# Side-chain swaps in a minibinder for UvrY

The target is the response regulator UvrY from Burkholderiales.

Target sequence: MIKIGIVDDHAIVRSGLRQFFSDQVDLRVVGEAGSGREAIDLVRNVELDILVMDLSMPGQSGIDALAMIRAKAPDVGILILSGYPEEHYAVNLIRQGASGYLNKECDPSEIVDAIRVISLGKRYITASVAELLAQQLNRPHDVAAHEQLSEREF

Starting binder sequence: MNVYERMLAKYRAIDRGDAKKLQELFGQVEEAIQEIKESENPDEDTKTQLAKLAYAAAWSASAAIRAQ

Predicted structure:
């Protein structure tokens, strides 16, 4: 049983994700949050394995929340959902400790697949994000990122 | 057309900036899902298709709200 927290400032999005996850026998939504602050409180107060977090919340609160959650609950996997294309944010967020990044318009079956991979302690890296990370290997100081990517592709 | 195909057609016809119509469609899709769950012979494939559409409508409504 994979315990999931959902973070989005719009209740309709949380309801849509809850509806889709309720059909999956191995997934259970154990908490929800409407802001980055509430997400930090959620991971402190509720035992969960994966946080599904929308980065499109106003301001920088989603990005700041990632850093704080990583510091306070390092065992919680963080799957980012965003309306922004992967080339804008995904590499930076993976480097900051996100366990995966998906566009919010993806087939939600891919969200479930990512959750299952991350629950095994791995990062979920799409082909697009892997290509962006590979492009950074042409810069002299990115060898460590390449090694981390290779270990997390599975 | 089955219920998923009708709901999908409605979704495609709604202006992406029309948060109210997207929210209304989300509710209609949830009702359709519930009706399948209560039927004597639930069509699991149609239910899954509707659940994916509900998710798409929810994200689209949220995006429309943020763009205002």
């Amino acid at each position: 049983m994979i315990k999931i927290g959902i973070v989005d400032d719009h209740a309709i999005v949380r309801s849509g994700l809850r509806q889709f996850f309720s059909d999956q026998v191995d997934l259970r939504v154990v908490g929800e949050a409407g802001s980055g602050r509430e997400a930090i409180d959620l991971v402190r107060n509720v035992e969960l394995d994966i946080l599904v977090m929308d980065l499109s919340m106003p301001g920088q609160s989603g990005i700041d929340a990632l850093a704080m959650i990583r510091a306070k609950a390092p065992d919680v996997g963080i799957l980012i959902l965003s309306g922004y294309p992967e080339e804008h944010y995904a590499v930076n967020l993976i480097r900051q400790g996100a366990s995966g990044y998906l566009n919010k318009e993806c087939d939600p079956s891919e969200i479930v697949d990512a959750i299952r991979v991350i629950s095994l302690g791995k990062r979920y890296i799409t082909a697009s994000v892997a290509e962006l990370l590979a492009q950074q290997l042409n810069r002299p100081h990115d060898v460590a990122a390449h090694e981390q990517l290779s270990e997390r592709e599975f | 057309m089955n219920v998923y195909e009708r709901m999908l057609a409605k979704y495609r016809a709604i202006d992406r900036g029309d948060a109210k119509k997207l929210q209304e469609l989300f509710g209609q899709v949830e009702e359709a899902i519930q009706e399948i769950k209560e039927s004597e012979n639930p069509d699991e494939d149609t239910k899954t298709q509707l659940a994916k559409l509900a998710y798409a409508a929810a994200w689209s409504a949220s995006a429309a709200i943020r763009a205002q």

All structures and binding outcomes here are computational predictions, and none has been measured.

## 1. W59->E and R66->L

Both swaps fall in the binder's third helix. W59 rests against target K104, while R66 forms salt bridges with target D8, D9 and D54 and contacts H10 and S56. The predicted call: much worse.

The mutant cannot be placed reliably on the target. Removing a positive charge and adding a negative one near an acidic patch may be responsible, but the two effects can't be separated.

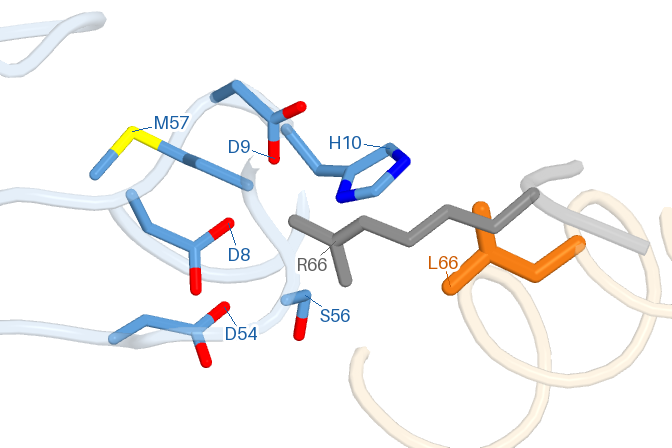
R66->L beside target D8, D9, H10 and D54, with the old side chain in gray, the new one in orange and target residues in blue. In every panel, a dashed line is a polar contact in that particular model; a bond that most other predictions lack is treated as absent in the text.

## 2. K47->R

Binder K47, early in helix 3, only grazes target D23. Predicted binding after K47->R remains comparable, so the starting design is still the current lead.

The longer arginine reaches D23 to form a salt bridge. Such pairs often earn little at an exposed site, where water competes for both charges.

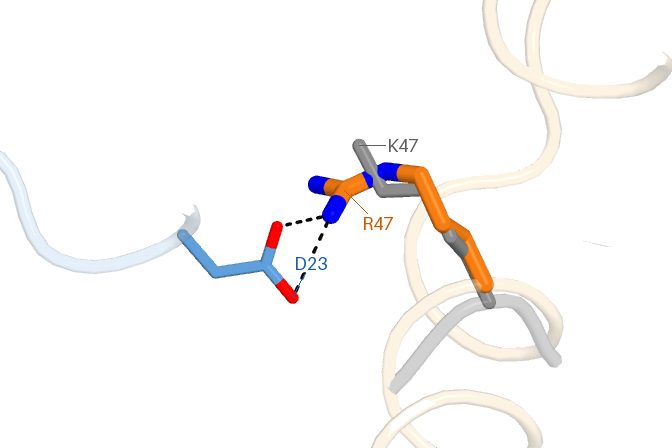
K47->R next to target D23.

## 3. F26->M and K52->N

F26, in binder helix 2, lies against target I12, S15 and G16. K52, in helix 3, contacts target F20 and P108, pairs with D107 and hydrogen-bonds to S109. After both swaps, the binder likely binds far more loosely.

No trustworthy complex emerges. Losing either the aromatic ring or lysine's reach and charge could account for that.

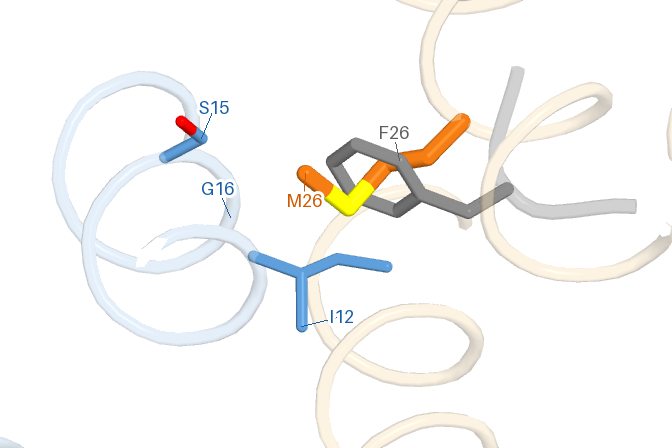
F26->M with target I12, S15 and G16.

## 4. F26->W and S62->W

Consider tryptophan at both binder F26, which covers target I12, S15 and G16, and binder S62, which hydrogen-bonds to target H10 from helix 3. Relative to the current lead, predicted affinity is sharply lowered.

The binding geometry is unresolved, though the largest amino acid may simply not fit at one or both sites.

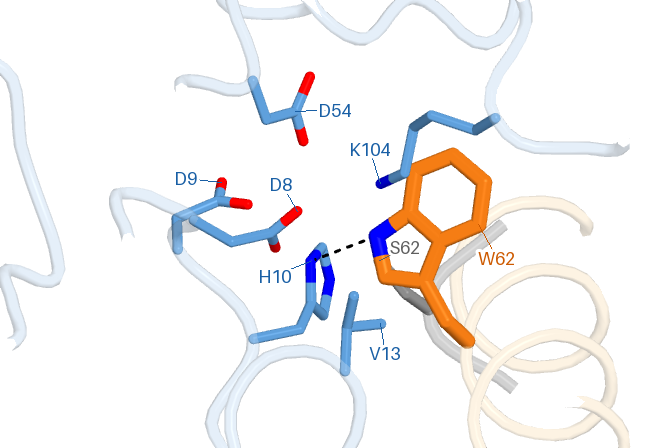
S62->W among target D8, D9, H10, V13, D54 and K104.

## 5. K52->Y

This mutant changes only binder K52, the lysine that spans target F20, D107, P108 and S109. The computed verdict: much worse.

There is no dependable model of the complex, but the loss belongs to position 52. Tyrosine presumably cannot replace a flexible chain that offers hydrocarbon to F20 and a positive tip to D107.

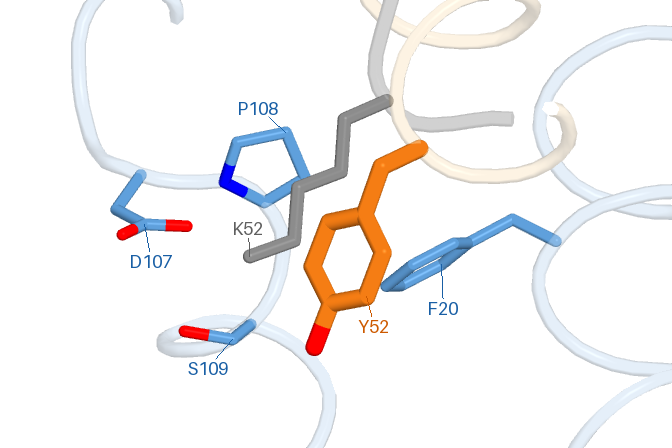
K52->Y with target F20, D107, P108 and S109.

## 6. S62->V and I65->N

Binder S62 and I65 sit a turn apart on helix 3, both touching target H10. Modelled binding deteriorates greatly after these swaps.

V62 contacts target H10 and V13 but has no hydroxyl for a hydrogen bond, and N65 makes no lasting contact. Binder R66 also loses its hold on target D9, H10 and D54, suggesting that the disturbance spreads along this end of the helix.

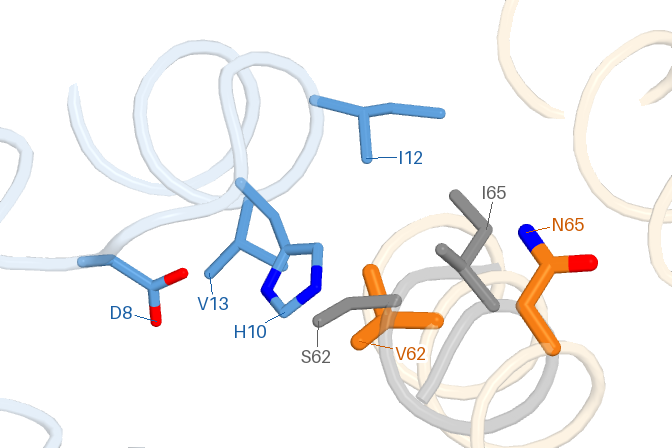
S62->V and I65->N near target D8, H10, I12 and V13.

## 7. F26->I and K52->V

Branched aliphatic residues replace binder F26, which faces target I12, S15 and G16, and binder K52, the partner of target D107. The binder is now expected to bind much more weakly.

No convincing bound arrangement is found. Both replacements have less reach and suit helices less well, so either could contribute.

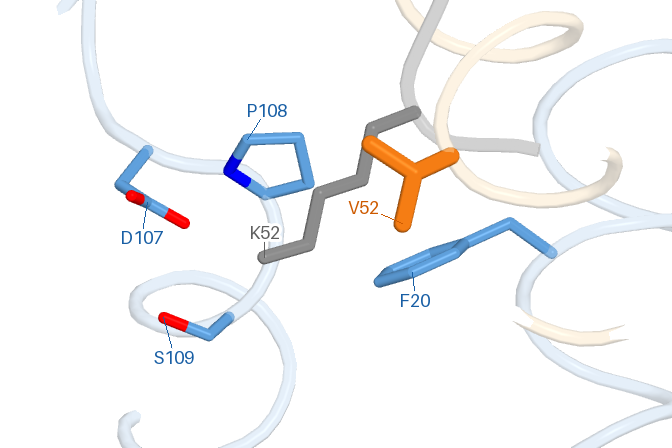
K52->V with target F20, D107, P108 and S109.

## 8. K47->R and R66->Q

Take binder K47, which brushes target D23, and change it together with R66, which bridges to target D8, D9 and D54. Computed affinity is neither clearly raised nor lowered, and the current lead stays.

Q66 only skims target H10 and S56, and binder S62 loses its hydrogen bond. Meanwhile, binder R47 and K37 both pair with target D23. Those gains may offset the losses, or R66 may matter less than its contacts suggest.

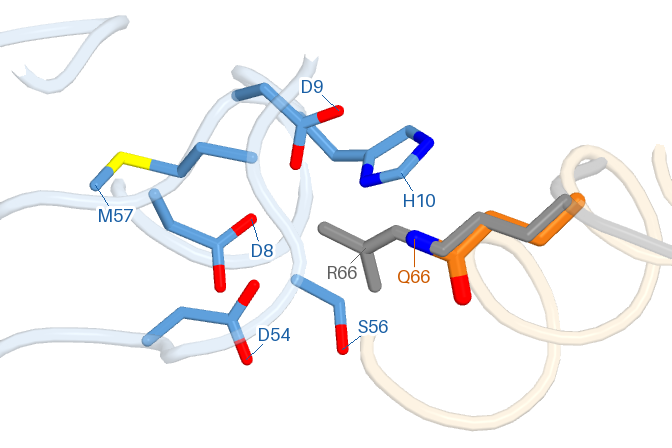
R66->Q beside target D8, D9, H10, D54 and S56.

## 9. I33->L

Binder I33, in helix 2, leans on target Q19. The predicted call for I33->L: better, and this mutant becomes the current lead.

Leucine still touches Q19, and binder K37, one turn along, gains a salt bridge to target D23. That bridge also appeared in mutant 8 without a net benefit, so leucine's shape or its stronger preference for helices may play a part.

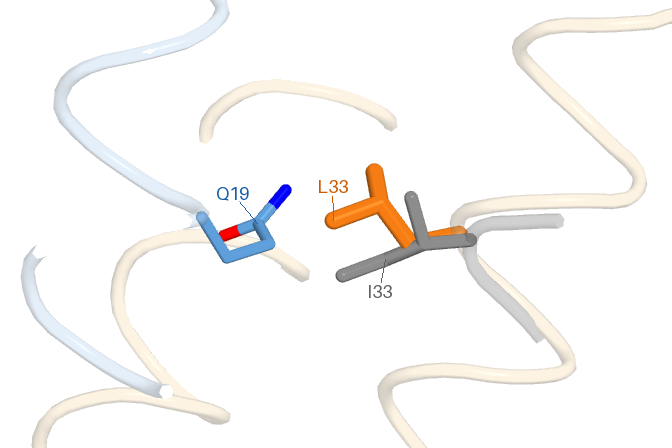
I33->L against target Q19.

## 10. Q28->E and K37->E

On binder helix 2, Q28 has no consistent target partner, while K37 now pairs with target D23. Predicted binding deteriorates sharply when both become glutamate.

E28 remains out of contact, and E37 puts a negative charge beside D23. Turning attraction into repulsion is the likeliest cause, although neither swap is tested alone.

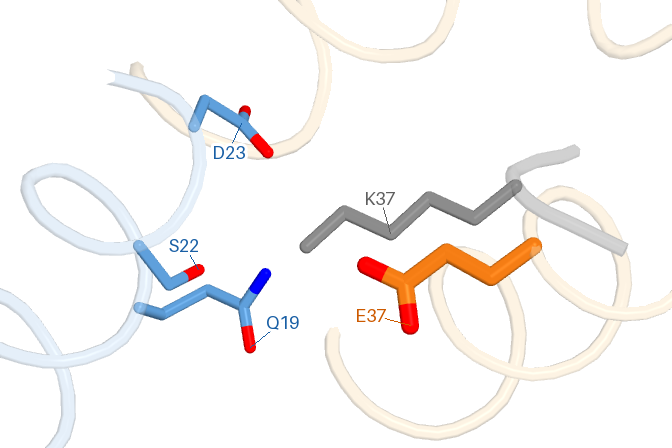
K37->E near target Q19, S22 and D23.

## 11. A51->E and R66->M

In binder helix 3, A51 sits on target F20, and R66 engages the acidic cluster of target D8, D9 and D54. After these swaps, the binder likely binds far more loosely.

E51 keeps the F20 contact but presses its charge against target D23, and binder K37 loses its bridge there. M66 touches target H10 and S56 but cannot form salt bridges, and binder S62's hydrogen bond disappears. Since mutant 8 tolerated an uncharged residue at 66, suspicion falls more on E51.

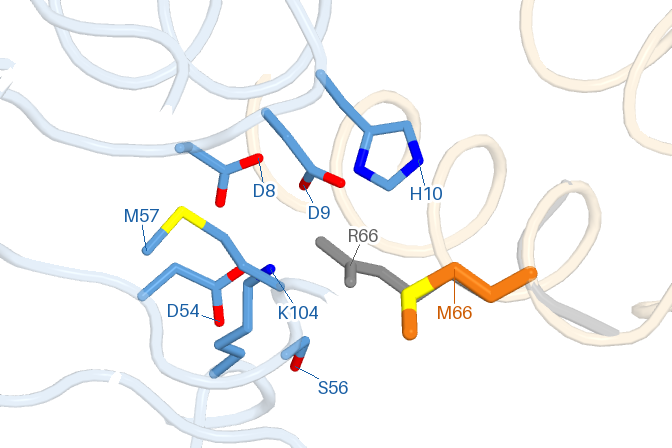
R66->M beside target D8, D9, H10, D54 and S56.

## 12. A51->Y and W59->K

Consider changing binder A51, over target F20, along with W59, which in the current lead lies against target K104 and E105. Predicted affinity is about level, so neither swap is kept.

Y51 spreads across target Q19, F20 and D23. K59 pairs with E105 and hydrogen-bonds to the K104 backbone. Elsewhere, binder E30 takes over from L33 at target Q19, K47 replaces K37 as the partner of target D23, and binder E44 comes near that same aspartate. The gains and losses may roughly cancel.

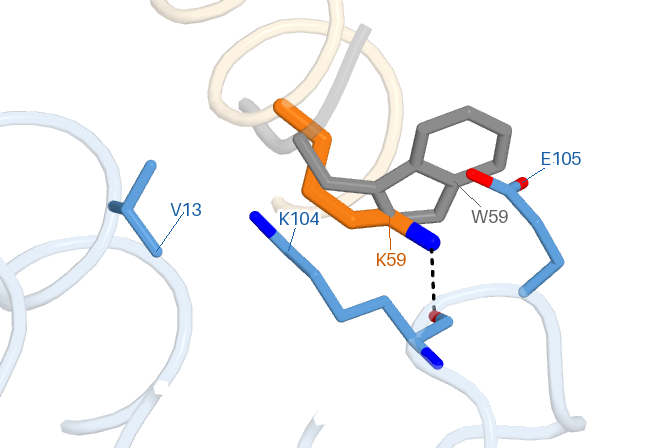
W59->K with target V13, K104 and E105.

## 13. F26->M and K47->I

Binder F26 covers target I12, S15 and G16, whereas K47 hardly reaches target D23. The computed call for this pair: much worse.

The binder finds no reliable position on the target. Every mutant lacking F26 has fared this way, hinting that its flat ring suits the surface over tiny G16, though each carried another swap too.

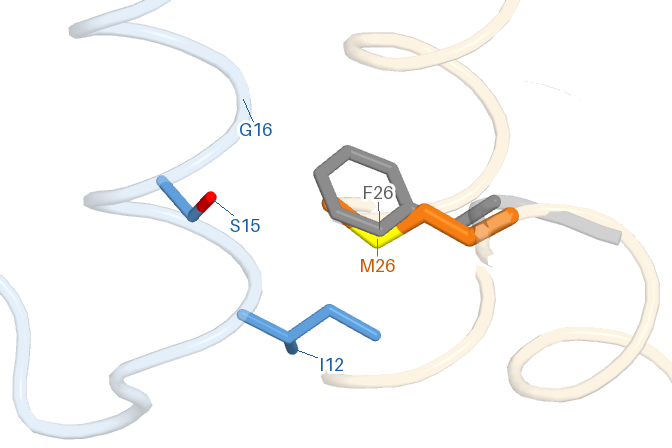
F26->M facing target I12, S15 and G16.

## 14. A54->Q and W59->V

On binder helix 3, A54 makes no persistent target contact, and W59 lies against target K104 and E105. Modelled binding improves greatly after these swaps, and both join L33 in the current lead.

Q54 hydrogen-bonds to target Q19, while the smaller V59 keeps contact with K104. Binder L33 no longer touches Q19, and binder Y55 stops packing against K104. The benefit could come from the new polar bond, from shedding bulk at 59, or from both.

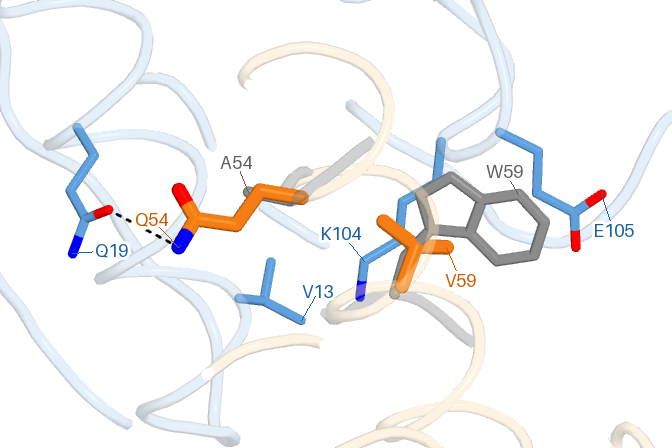
W59->V and A54->Q with target V13, Q19, K104 and E105.

## 15. Q23->N and S62->N

Binder Q23, in helix 2, touches target I12, and binder S62 hydrogen-bonds to target H10. With asparagine at both sites, the binder likely binds much less tightly.

N23 still reaches I12. N62 contacts target H10 and V13, but the hydrogen bond is gone. This echoes V62 in mutant 6 and suggests that the site suits serine's small size and hydroxyl.

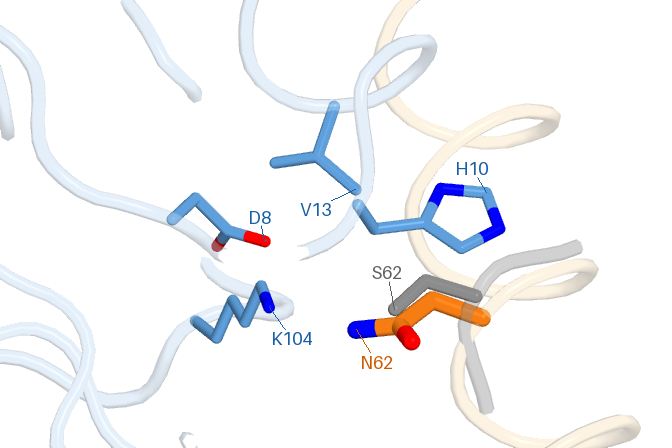
S62->N among target D8, H10, V13 and K104.

## 16. V59->L and A61->L

Now put leucine at two sites on binder helix 3: V59, which contacts target K104, and A61, which just brushes target I12. Relative to the current lead, computed affinity drops steeply.

L59 reaches target V13, K104 and E105, and L61 settles on I12. However, binder Q23 loses target I12, and binder F26 loses target S15 and G16. The added bulk may wedge helix 2 away from the target.

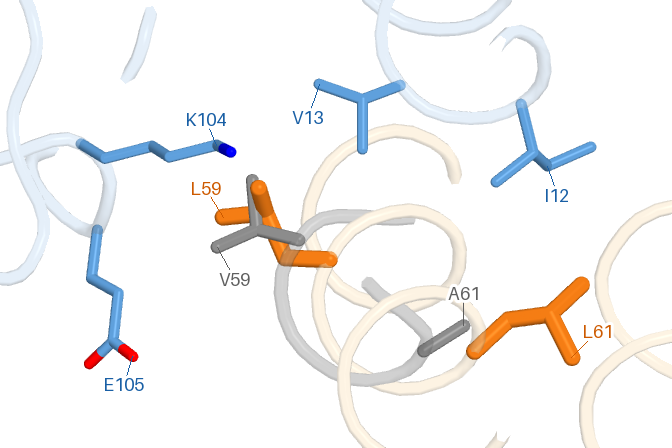
V59->L and A61->L with target I12, V13, K104 and E105.

## 17. A19->P and T48->L

Neither A19, in binder helix 2, nor T48, in helix 3, keeps a regular contact with the target. The predicted call: no real difference, leaving the current lead unchanged.

P19 stays off the interface, while L48 reaches target F20. That contact may be worth little, or the proline may carry a cost that hides it.

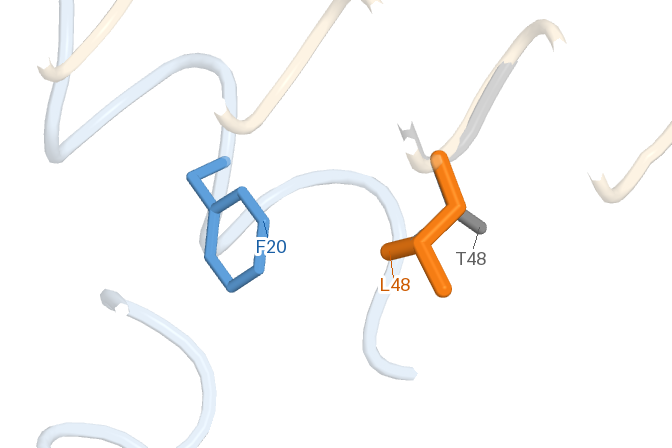
T48->L beside target F20.

## 18. L33->I and A51->L

Binder L33, now out of contact with the target, returns to isoleucine, and binder A51, on target F20, grows to leucine. Predicted binding improves, making this the current lead.

I33 remains out of contact, while L51 covers target Q19, F20 and D23. Binder K47 gains a salt bridge to D23, although binder E44 also approaches that negative charge. Fuller hydrophobic packing at 51 is a plausible explanation, but the swap is not isolated.

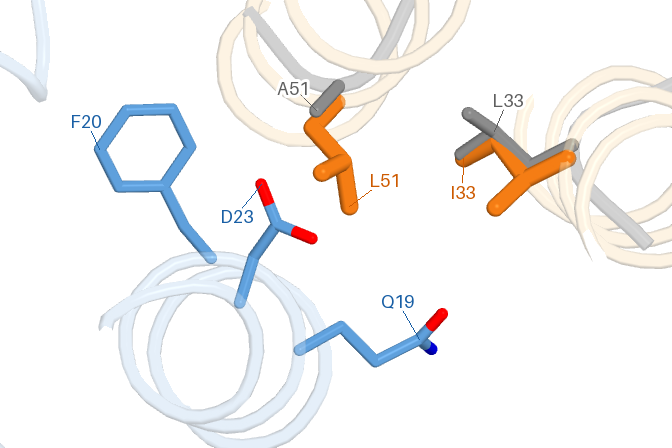
A51->L and L33->I with target Q19, F20 and D23.

## What UvrY wants from a binder

Mutant 18 is the best design overall and is predicted to bind far better than the start. It carries A51->L, A54->Q and W59->V, with position 33 back at isoleucine.

Final binder sequence: MNVYERMLAKYRAIDRGDAKKLQELFGQVEEAIQEIKESENPDEDTKTQLLKLQYAAAVSASAAIRAQ

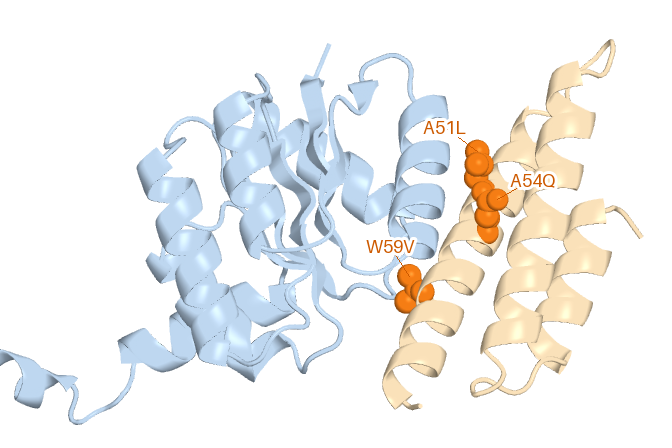
The final complex, with the target in pale blue, the binder in pale orange and side chains that differ from the start as orange spheres.

The predictions favor an interface carried mainly by binder helix 3. K52 has the most direct support, combining packing on target F20 with a salt bridge to D107. Binder Y55, against target L17, P108 and I111, and A58, against I12 and V13, are also central but were never varied. Keeping binder F26 over target G16, and S62 and I65 at target H10, is favored too, though that evidence comes from paired swaps.

Size appears to matter site by site. The best-ranked combination has leucine at binder position 51, a compact valine at 59 and alanine at 61. It also has glutamine at 54, although its hydrogen bond to target Q19 is not seen in the final model, where binder E30 fills that role.

The predictions also lean toward positive charge near target D23 and toward R66 at the target's acidic cluster, though glutamine at 66 is tolerated alongside K47->R. They argue against glutamate at binder positions 37 and 51, larger side chains at 62, and enlarging 59 and 61 together, where new contacts seem to come at the expense of existing ones.